# Shaping a nanobody interface with a DUF4440 protein

The target is a DUF4440 domain-containing protein from Actinomycetes.

Target sequence: MTEQIYALWQRMEQGWALGDGAAFASVFAEDVDFVTVRGEELFGRRAVAAGHSQLFAGPYRDTKLTAEISLIRPLNSEISVVHVTSSIAPAGISTHAQAVVVRREGGWEIAAFHNMIPKGKS

Starting nanobody, numbered sequentially along the chain: EVQLVESGGGLVQAGGSLRLSCAASGRTDSIALIGWFRQAPGKERTFVARIFLSVDSTYYADSVKGRFTISRDNAKNTVYLQMNSLKPEDTAIYYCAAFPAGLASPPSGYWGQGTQVTVSS

A model of the two together, with the target as the first chain:
């Protein structure tokens, strides 16, 4: 369970490194609730993929995402809450997210993902 | 709440130069990069260049590489686009945009109102 949850963020990192919005978004549920650091709501894996494909086409080209999980809290055997800090090199900025991960027939996926920028950690 | 104001546009003959400025104000502490985009008449907005504010890392679209240079001043509130060897196909409204760190939606960036650049043959 825990190793499979870590693997979701490893895949996210790999999709980011490739600049591939579909690969990046593959860890999310088809109907994911995704909230950006600005509080904007994206509904669905396809919206997440399209949004990140646009970032990878120019603004975030030649960058690396590194994710560090600080909490995995099981709510039951099929649902966990995850806290993660993500850093983007060379930008030098970190974000924090609370995620809900769920076990589906095809494995674990991220069903909800809420980003923020922590105060005091510029 | 970040406000961006572009300036420096105008009319120039092919082969000429212009320097655009993007002045940023407001809550800029969450902004990871400032980029330049352009929109030619009847076309979609396209990426031109970006600079990461913490480390001055730059990246350019292939169509402008070698001709345009993005930079910022040491006060860190103004980003510039030096445009050399201008061509008629560079004619567009030029926008600066600021993007936060992390997993942001591209439409969620902060955008200026744009400055017109017209390159005559």
């Amino acid at each position: 369970m825990t190793e499979q949850i870590y693997a979701l963020w490893q895949r996210m990192e790999q999709g980011w490194a490739l600049g591939d919005g579909a690969a990046f978004a593959s860890v999310f549920a088809e109907d994911v609730d995704f909230v950006t650091v600005r509080g904007e709501e994206l509904f669905g894996r396809r919206a997440v993929a399209a949004g990140h494909s646009q970032l990878f086409a120019g603004p975030y080209r030649d960058t690396k995402l590194t994710a560090e999980i600080s909490l995995i809290r099981p709510l039951n055997s099929e649902i966990s809450v995850v806290h993660v800090t993500s850093s983007i090199a060379p930008a030098g900025i970190s974000t924090h997210a609370q995620a809900v991960v769920v076990r589906r027939e095809g494995g674990w996926e991220i069903a909800a993902f809420h980003n923020m920028i922590p105060k005091g950690k510029s | 709440e970040v406000q961006l104001v572009e300036s420096g546009g105008g009319l120039v003959q092919a082969g000429g130069s212009l320097r655009l400025s993007c002045a940023a104000s407001g809550r800029t502490d969450s902004i990871a990069l400032i980029g330049w985009f352009r929109q030619a008449p009847g076309k979609e907005r396209t990426f031109v260049a970006r600079i990461f504010l913490s480390v001055d890392s730059t990246y350019y679209a292939d169509s402008v590489k070698g001709r345009f240079t993005i930079s910022r001043d040491n006060a860190k509130n103004t980003v510039y686009l030096q445009m050399n060897s201008l061509k008629p196909e560079d004619t567009a409204i030029y926008y600066c945009a600021a993007f936060p760190a992390g997993l942001a939606s591209p439409p969620s960036g902060y955008w200026g109102q744009g400055t017109q650049v017209t390159v005559s043959s």

All structures and binding effects here are computed predictions rather than experimental measurements.

## CDR3 and its neighbours in CDR2

Binder Ser57 rests on target Pro90, Pro106 lies against the target helix at Gly51, Gln54 and Leu55, and Gly109 grazes target Arg38. What follows from Ser57 to Tyr, Pro106 to Ser and Gly109 to Tyr?

Result: Predicted affinity is lower, and the starting design remains the reference. The candidate has no reliable pose, so contacts cannot explain the loss. Added bulk or a looser loop may contribute.

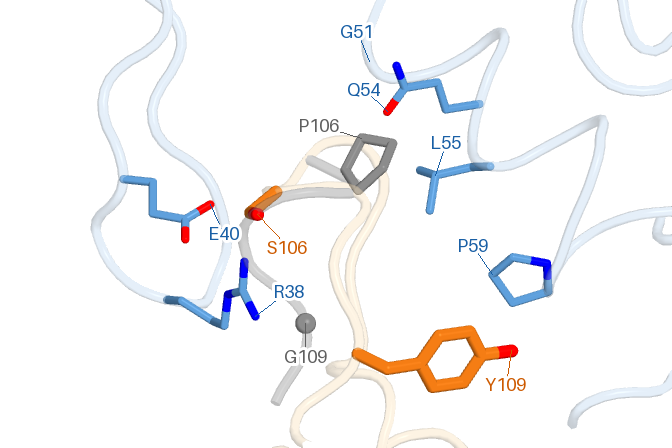
Pro106 to Ser and Gly109 to Tyr, old side chains gray and new ones orange, with target Arg38, Gln54 and Leu55 in blue. Each close-up shows one of several predicted models, with close polar atoms joined by dashes; some don't hold up in repeat predictions, and the text doesn't count them.

Binder Leu53 has no steady partner, Ala104 only brushes the target, and Ser108 hydrogen-bonds to target Glu40 and, through its backbone, Arg38. How do Leu53 to Trp, Ala104 to Phe and Ser108 to Asp fare?

Result: The set is predicted to be neutral and is not kept. Trp53 finds no partner, while Phe104 meets target Leu55 and Tyr60. Asp108 hydrogen-bonds to target Thr36 but sits near the similarly charged Glu40, so repulsion may offset the new packing.

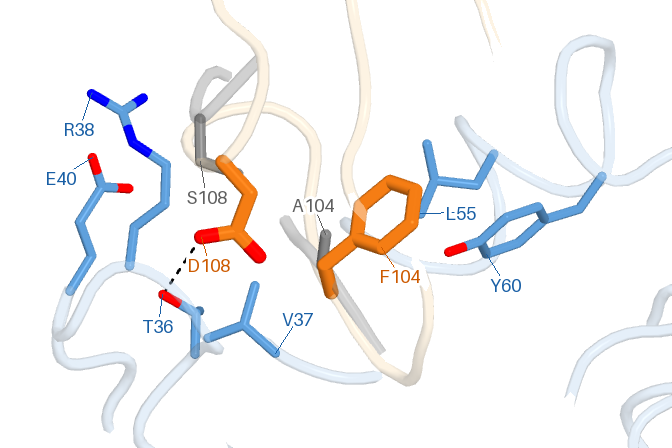
Ala104 to Phe and Ser108 to Asp, with target Thr36, Glu40, Leu55 and Tyr60.

Binder Leu103 sits among target Trp16, Phe24, Phe34, His52 and Phe113. What does Leu103 to Lys do?

Result: The mutation is expected to reduce affinity and is dropped. No dependable pose emerges, plausibly because burying a charge among aromatic rings is costly.

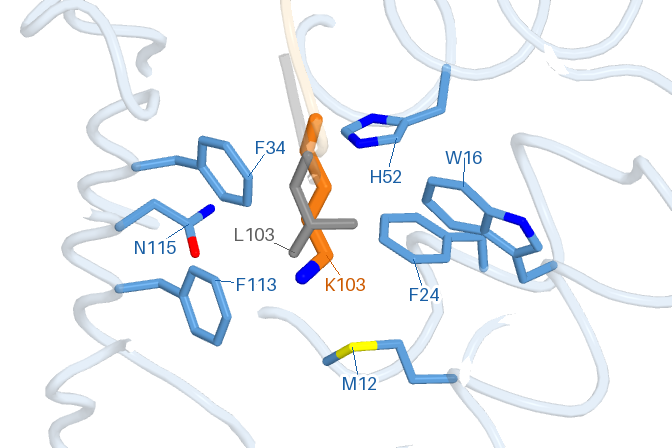
Leu103 to Lys, with target Trp16, Phe24, Phe34, His52 and Phe113.

Binder Ser105 touches target Leu42. What is the effect of Ser105 to Gly?

Result: Predicted affinity is about the same, and the reference stands. Gly105 only skims target Thr36 and Gly51, while the binder's Leu103 backbone gains a hydrogen bond to target Asn115, perhaps an even trade.

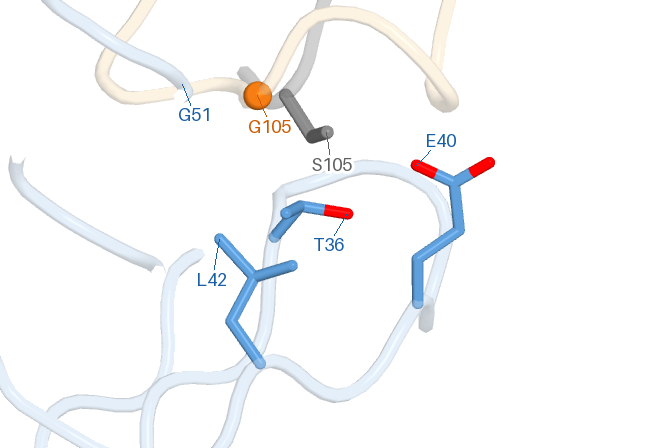
Ser105 to Gly, with target Thr36, Leu42 and Gly51.

Binder Tyr59 leans on target Arg61, and Leu103 occupies the aromatic pocket. What if Tyr59 to Phe accompanies Leu103 to Lys?

Result: The pair is expected to hurt and is set aside. The candidate cannot be placed confidently. Lysine alone was already unfavourable, so this says little about the tyrosine hydroxyl.

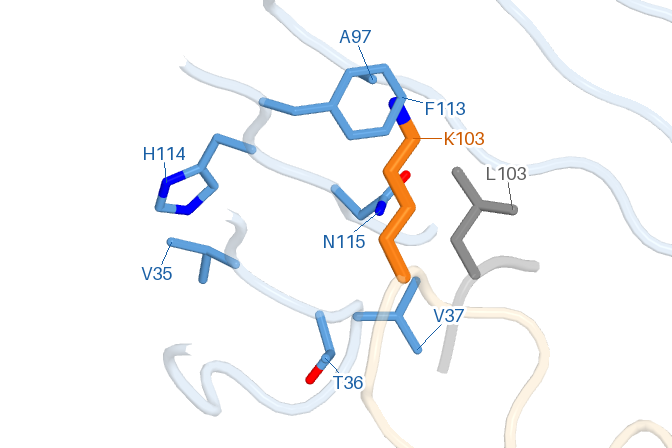
Leu103 to Lys, laid onto the reference pose, with target Val35, Phe113 and Asn115.

Binder Ser57 contacts target Pro90, and Ser108 bonds to target Arg38 and Glu40. How do Ser57 to Thr and Ser108 to Arg compare?

Result: Together they are predicted to be deleterious, leaving the reference unchanged. The pose is uncertain. Arginine could pair with target Glu40, but its length and its charge beside target Arg38 may outweigh that.

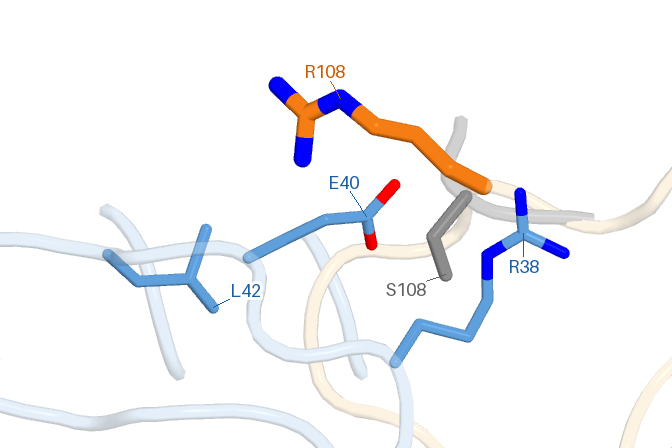
Ser108 to Arg, laid onto the reference pose, with target Arg38, Glu40 and Leu42.

## The target loops around Arg38, Pro59 and Pro90

Binder Ser30 grazes target Ile117, and Phe52 contacts target Tyr60, Thr63 and Ala91. Binder Pro100 lies on target Val37 and Arg38, its backbone bonded to Tyr60. What comes of Ser30 to Asn, Phe52 to Ile and Pro100 to Glu?

Result: The modelled interface improves greatly, and this candidate becomes the reference. Asn30 packs against target Ile117, Ile52 against Pro90 and Ala91, and Glu100 forms a salt bridge with target Arg38 while keeping the backbone bond. Binder Ser54 gains a hydrogen bond to the target's Pro90 backbone, and Leu103 leaves target Trp16 and Phe24. Charge pairing is an attractive explanation, but no mutation is tested alone.

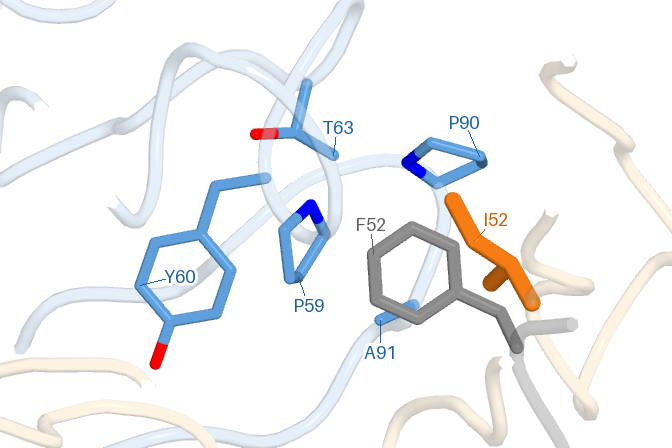
Phe52 to Ile, with target Tyr60, Thr63, Pro90 and Ala91.

Binder Val55 touches target Pro90. Leu103 is now modelled against target Arg38, its backbone bonded to target Tyr60. What happens with Val55 to Thr and Leu103 to Gly?

Result: Predicted affinity is much lower, and neither is kept. Thr55 still meets target Pro90, but Gly103 makes only glancing contacts and binder Glu100 loses its salt bridge. Glycine may loosen CDR3 enough to unsettle its neighbours.

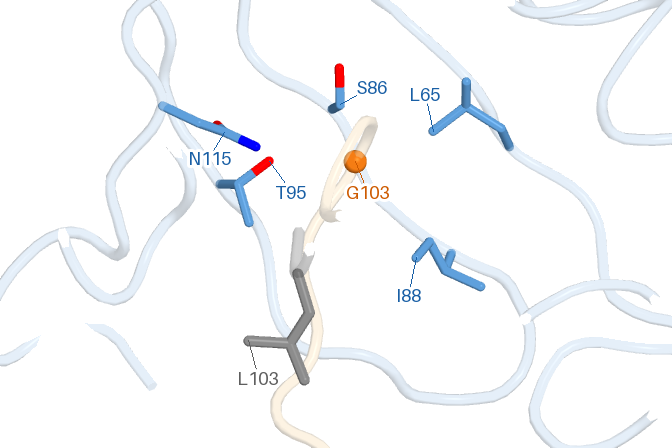
Leu103 to Gly, with the old binder laid onto the new pose, near target Leu65, Ile88 and Thr95.

Binder Ile52 contacts target Pro90 and Ala91, Phe99 contacts target Pro59, and Pro106 contacts target Gln54 and Leu55. How does a candidate with Ile52 to Thr, Phe99 to Met and Pro106 to Ile fare?

Result: It is expected to reduce affinity sharply and is discarded. Without a trustworthy pose, the cause is unclear. Replacing two rings and adding polarity may weaken the nonpolar fit.

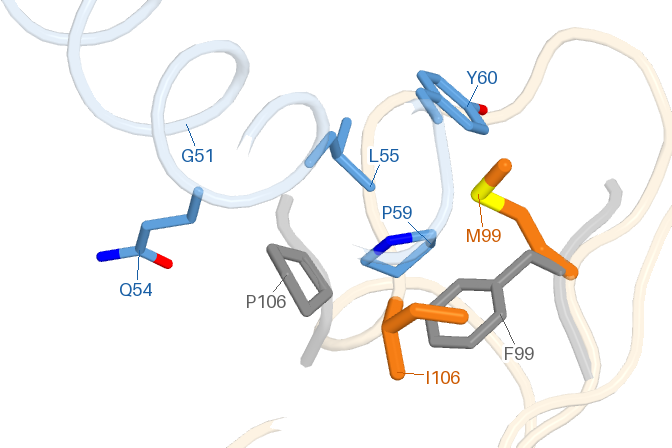
Pro106 to Ile and Phe99 to Met, laid onto the reference pose, with target Gln54, Leu55 and Pro59.

Binder Leu33 and Phe99 both press on target Pro59, and Leu33 also meets target Tyr60. What do Leu33 to Thr and Phe99 to Val do?

Result: They are predicted to be strongly deleterious, so the reference holds. No convincing pose is found. Both replacements are shorter and branched near the backbone, and may fail to enclose the target's proline ring.

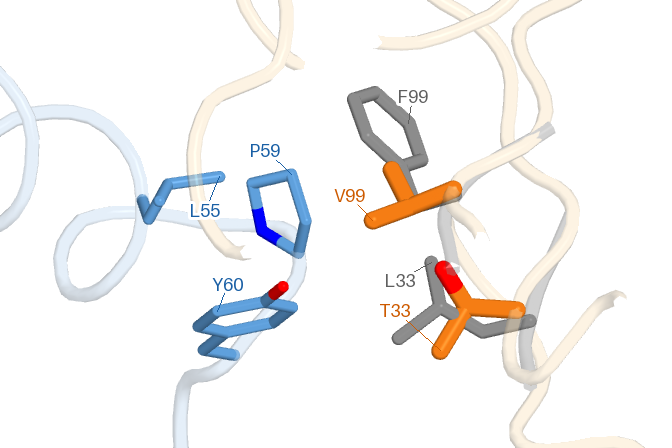
Phe99 to Val and Leu33 to Thr, laid onto the reference pose, with target Leu55, Pro59 and Tyr60.

## CDR3 between the target's strands and helix

Binder Ala101 touches target Ile88 and Ile93. What is the effect of Ala101 to Pro?

Result: This mutation is expected to enhance affinity and joins the reference. Pro101 contacts target Ile93, Thr95 and Ile117, although binder Leu103 loses its backbone bond to target Tyr60. The ring probably suits this largely nonpolar patch and may also stiffen the loop.

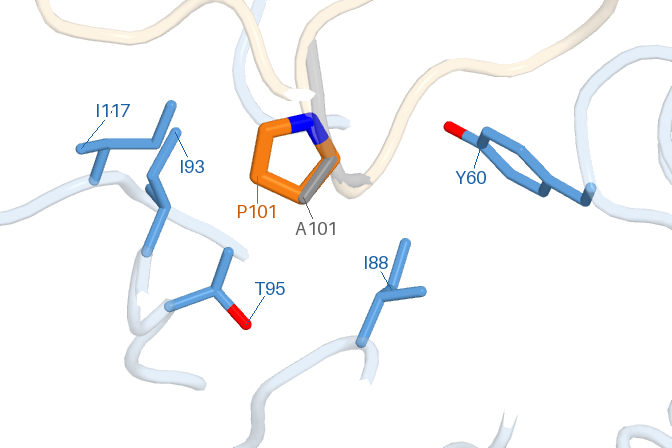
Ala101 to Pro, with target Ile88, Ile93, Thr95 and Ile117.

Binder Ser105 now rests on target Gly51, while Gly109 brushes target Arg38. What follows from Ser105 to Gly and Gly109 to Ala?

Result: Predicted affinity is higher, and both are carried forward. Neither new residue makes much contact, but binder Phe99 gains target Leu55 and Glu100 gains target Ile117, while Leu103 leaves target Arg38. The benefit may come through loop shape. Gly105 alone was neutral in a different background, so Ala109 cannot take sole credit.

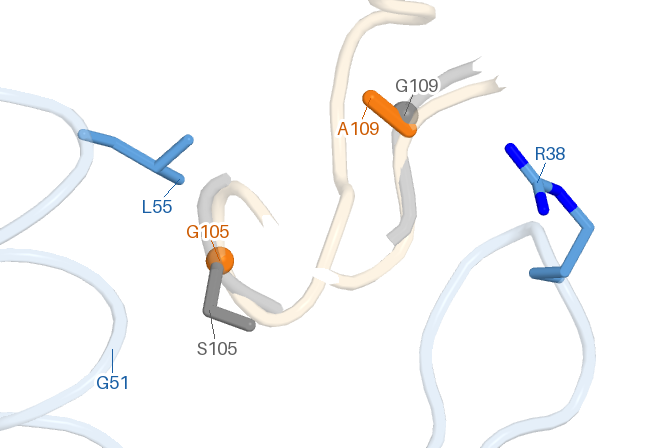
Ser105 to Gly and Gly109 to Ala, with target Arg38, Gly51 and Leu55.

Binder Glu100 pairs with target Arg38, Pro101 covers the patch around target Ile93, and Ala104 touches target Leu42. What about Glu100 to Pro, Pro101 to Ala and Ala104 to Ser?

Result: The modelled interface deteriorates markedly, and the reference is retained. Pro100 touches target Val37 and Arg38 without a salt bridge, Ala101 keeps only target Ile93, and Ser104 grazes target His52. Binder Gly102 also loses its backbone bond to target Val37. These losses plausibly add up.

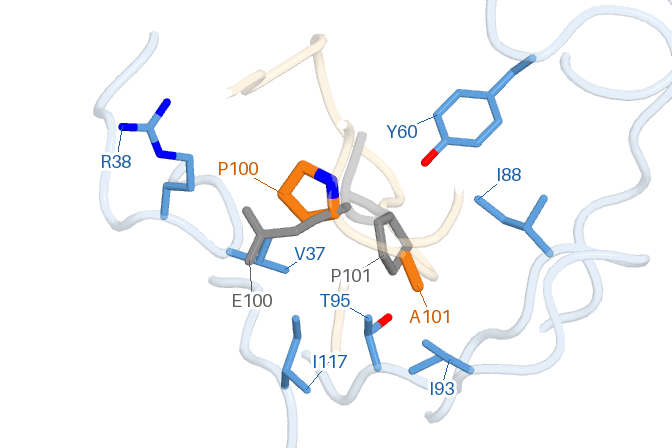
Pro101 to Ala and Glu100 to Pro, with target Val37, Arg38, Ile93 and Ile117.

## Around target Val37 and Tyr60

Binder Leu33 sits on target Pro59 and Tyr60, whereas Leu103 now only skims the target. How do Leu33 to Phe and Leu103 to Asn fare?

Result: The pair is expected to hurt and is not adopted. Phe33 meets target Tyr60 and Thr63 but not Pro59, and the Asn103 backbone bonds to target Tyr60. The binder's Glu100 salt bridge and Gly102 backbone bond disappear, suggesting that one or both mutations displace CDR3.

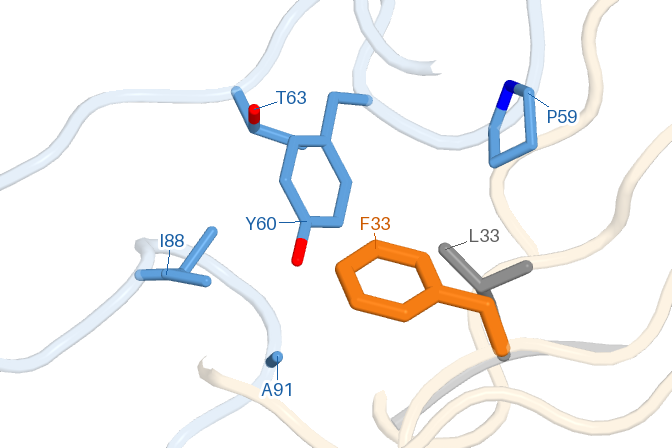
Leu33 to Phe, with target Pro59, Tyr60 and Thr63.

Binder Leu33 contacts target Pro59 and Tyr60, Gly102 bonds backbone to backbone with target Val37, and Gly105 grazes target Gly51 and Leu55. What comes of Leu33 to Ile, Gly102 to Lys and Gly105 to Met?

Result: Predicted affinity is far lower, and the reference stays. The pose is too uncertain to interpret, though long side chains may not fit where glycines let the loop turn tightly.

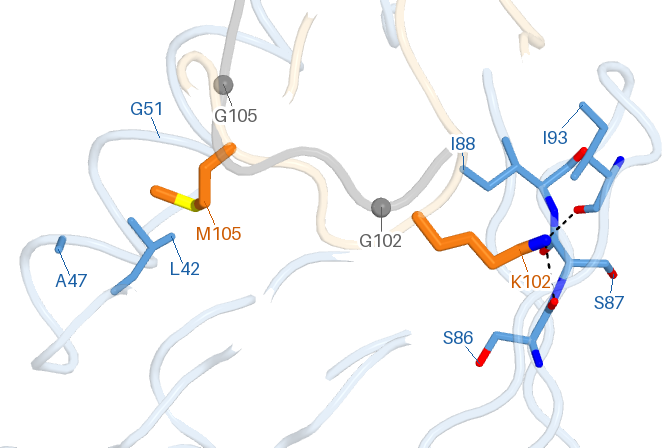
Gly102 to Lys and Gly105 to Met, laid onto the reference pose, with target Leu42, Gly51, Ile88 and Ile93.

Binder Gly102 bonds to target Val37, Ser108 bonds to target Arg38 and Glu40, and Tyr110 lies against target Arg38. What happens with Gly102 to Leu, Ser108 to Gly and Tyr110 to Phe?

Result: The combination is predicted to be deleterious and is dropped. Leu102 reaches target Trp16, Ile88 and Thr95, its backbone bonding to Tyr60 instead of Val37. Gly108 and Phe110 still contact target Arg38, but the bond to Glu40 is gone. Extra packing apparently does not repay the lost polar contacts.

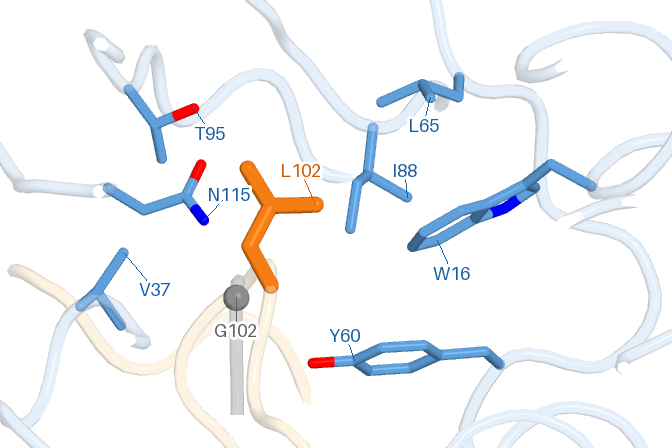
Gly102 to Leu, with target Trp16, Val37, Tyr60, Ile88 and Thr95.

## The whole interface

The best design carries Ser30 to Asn, Phe52 to Ile, Pro100 to Glu, Ala101 to Pro, Ser105 to Gly and Gly109 to Ala. Its interface is confidently modelled, and its predicted affinity is far higher than the start's.

Its sequence: EVQLVESGGGLVQAGGSLRLSCAASGRTDNIALIGWFRQAPGKERTFVARIILSVDSTYYADSVKGRFTISRDNAKNTVYLQMNSLKPEDTAIYYCAAFEPGLAGPPSAYWGQGTQVTVSS

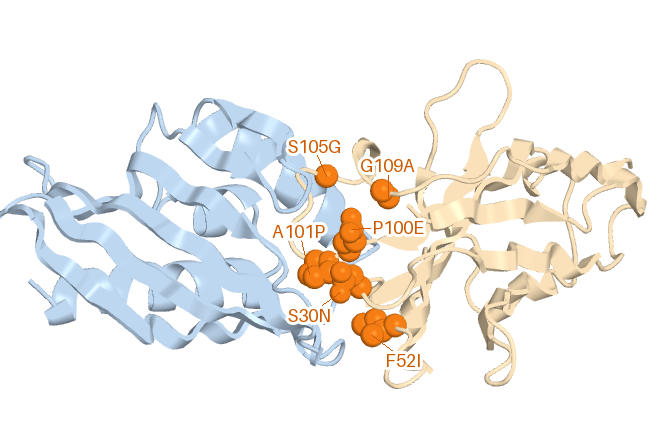
The final complex, target pale blue and binder pale orange, with side chains that differ from the start as orange spheres.

The predictions favor a nonpolar cradle for target Pro59, built from binder Leu33, Phe37, Phe47 and Phe99, with Arg50 bonding to the nearby target backbone. Binder Ile52, Ser54 and Val55 cover target Pro90 and Ala91 with compact side chains.

In CDR3, they favor an acidic residue at 100 facing target Arg38 and proline at 101 against target Ile93, Thr95 and Ile117, the only gain isolated by a single mutation. Glycines at binder 102 and 105 appear to suit the loop, as does a small hydrogen-bond donor at 108 beside target Glu40.

They disfavor lysine at binder 103. On the weaker evidence of combined mutations, they also disfavor replacing Leu103 with glycine or asparagine, shrinking the cradle, adding bulk at 102 and giving up the salt bridge.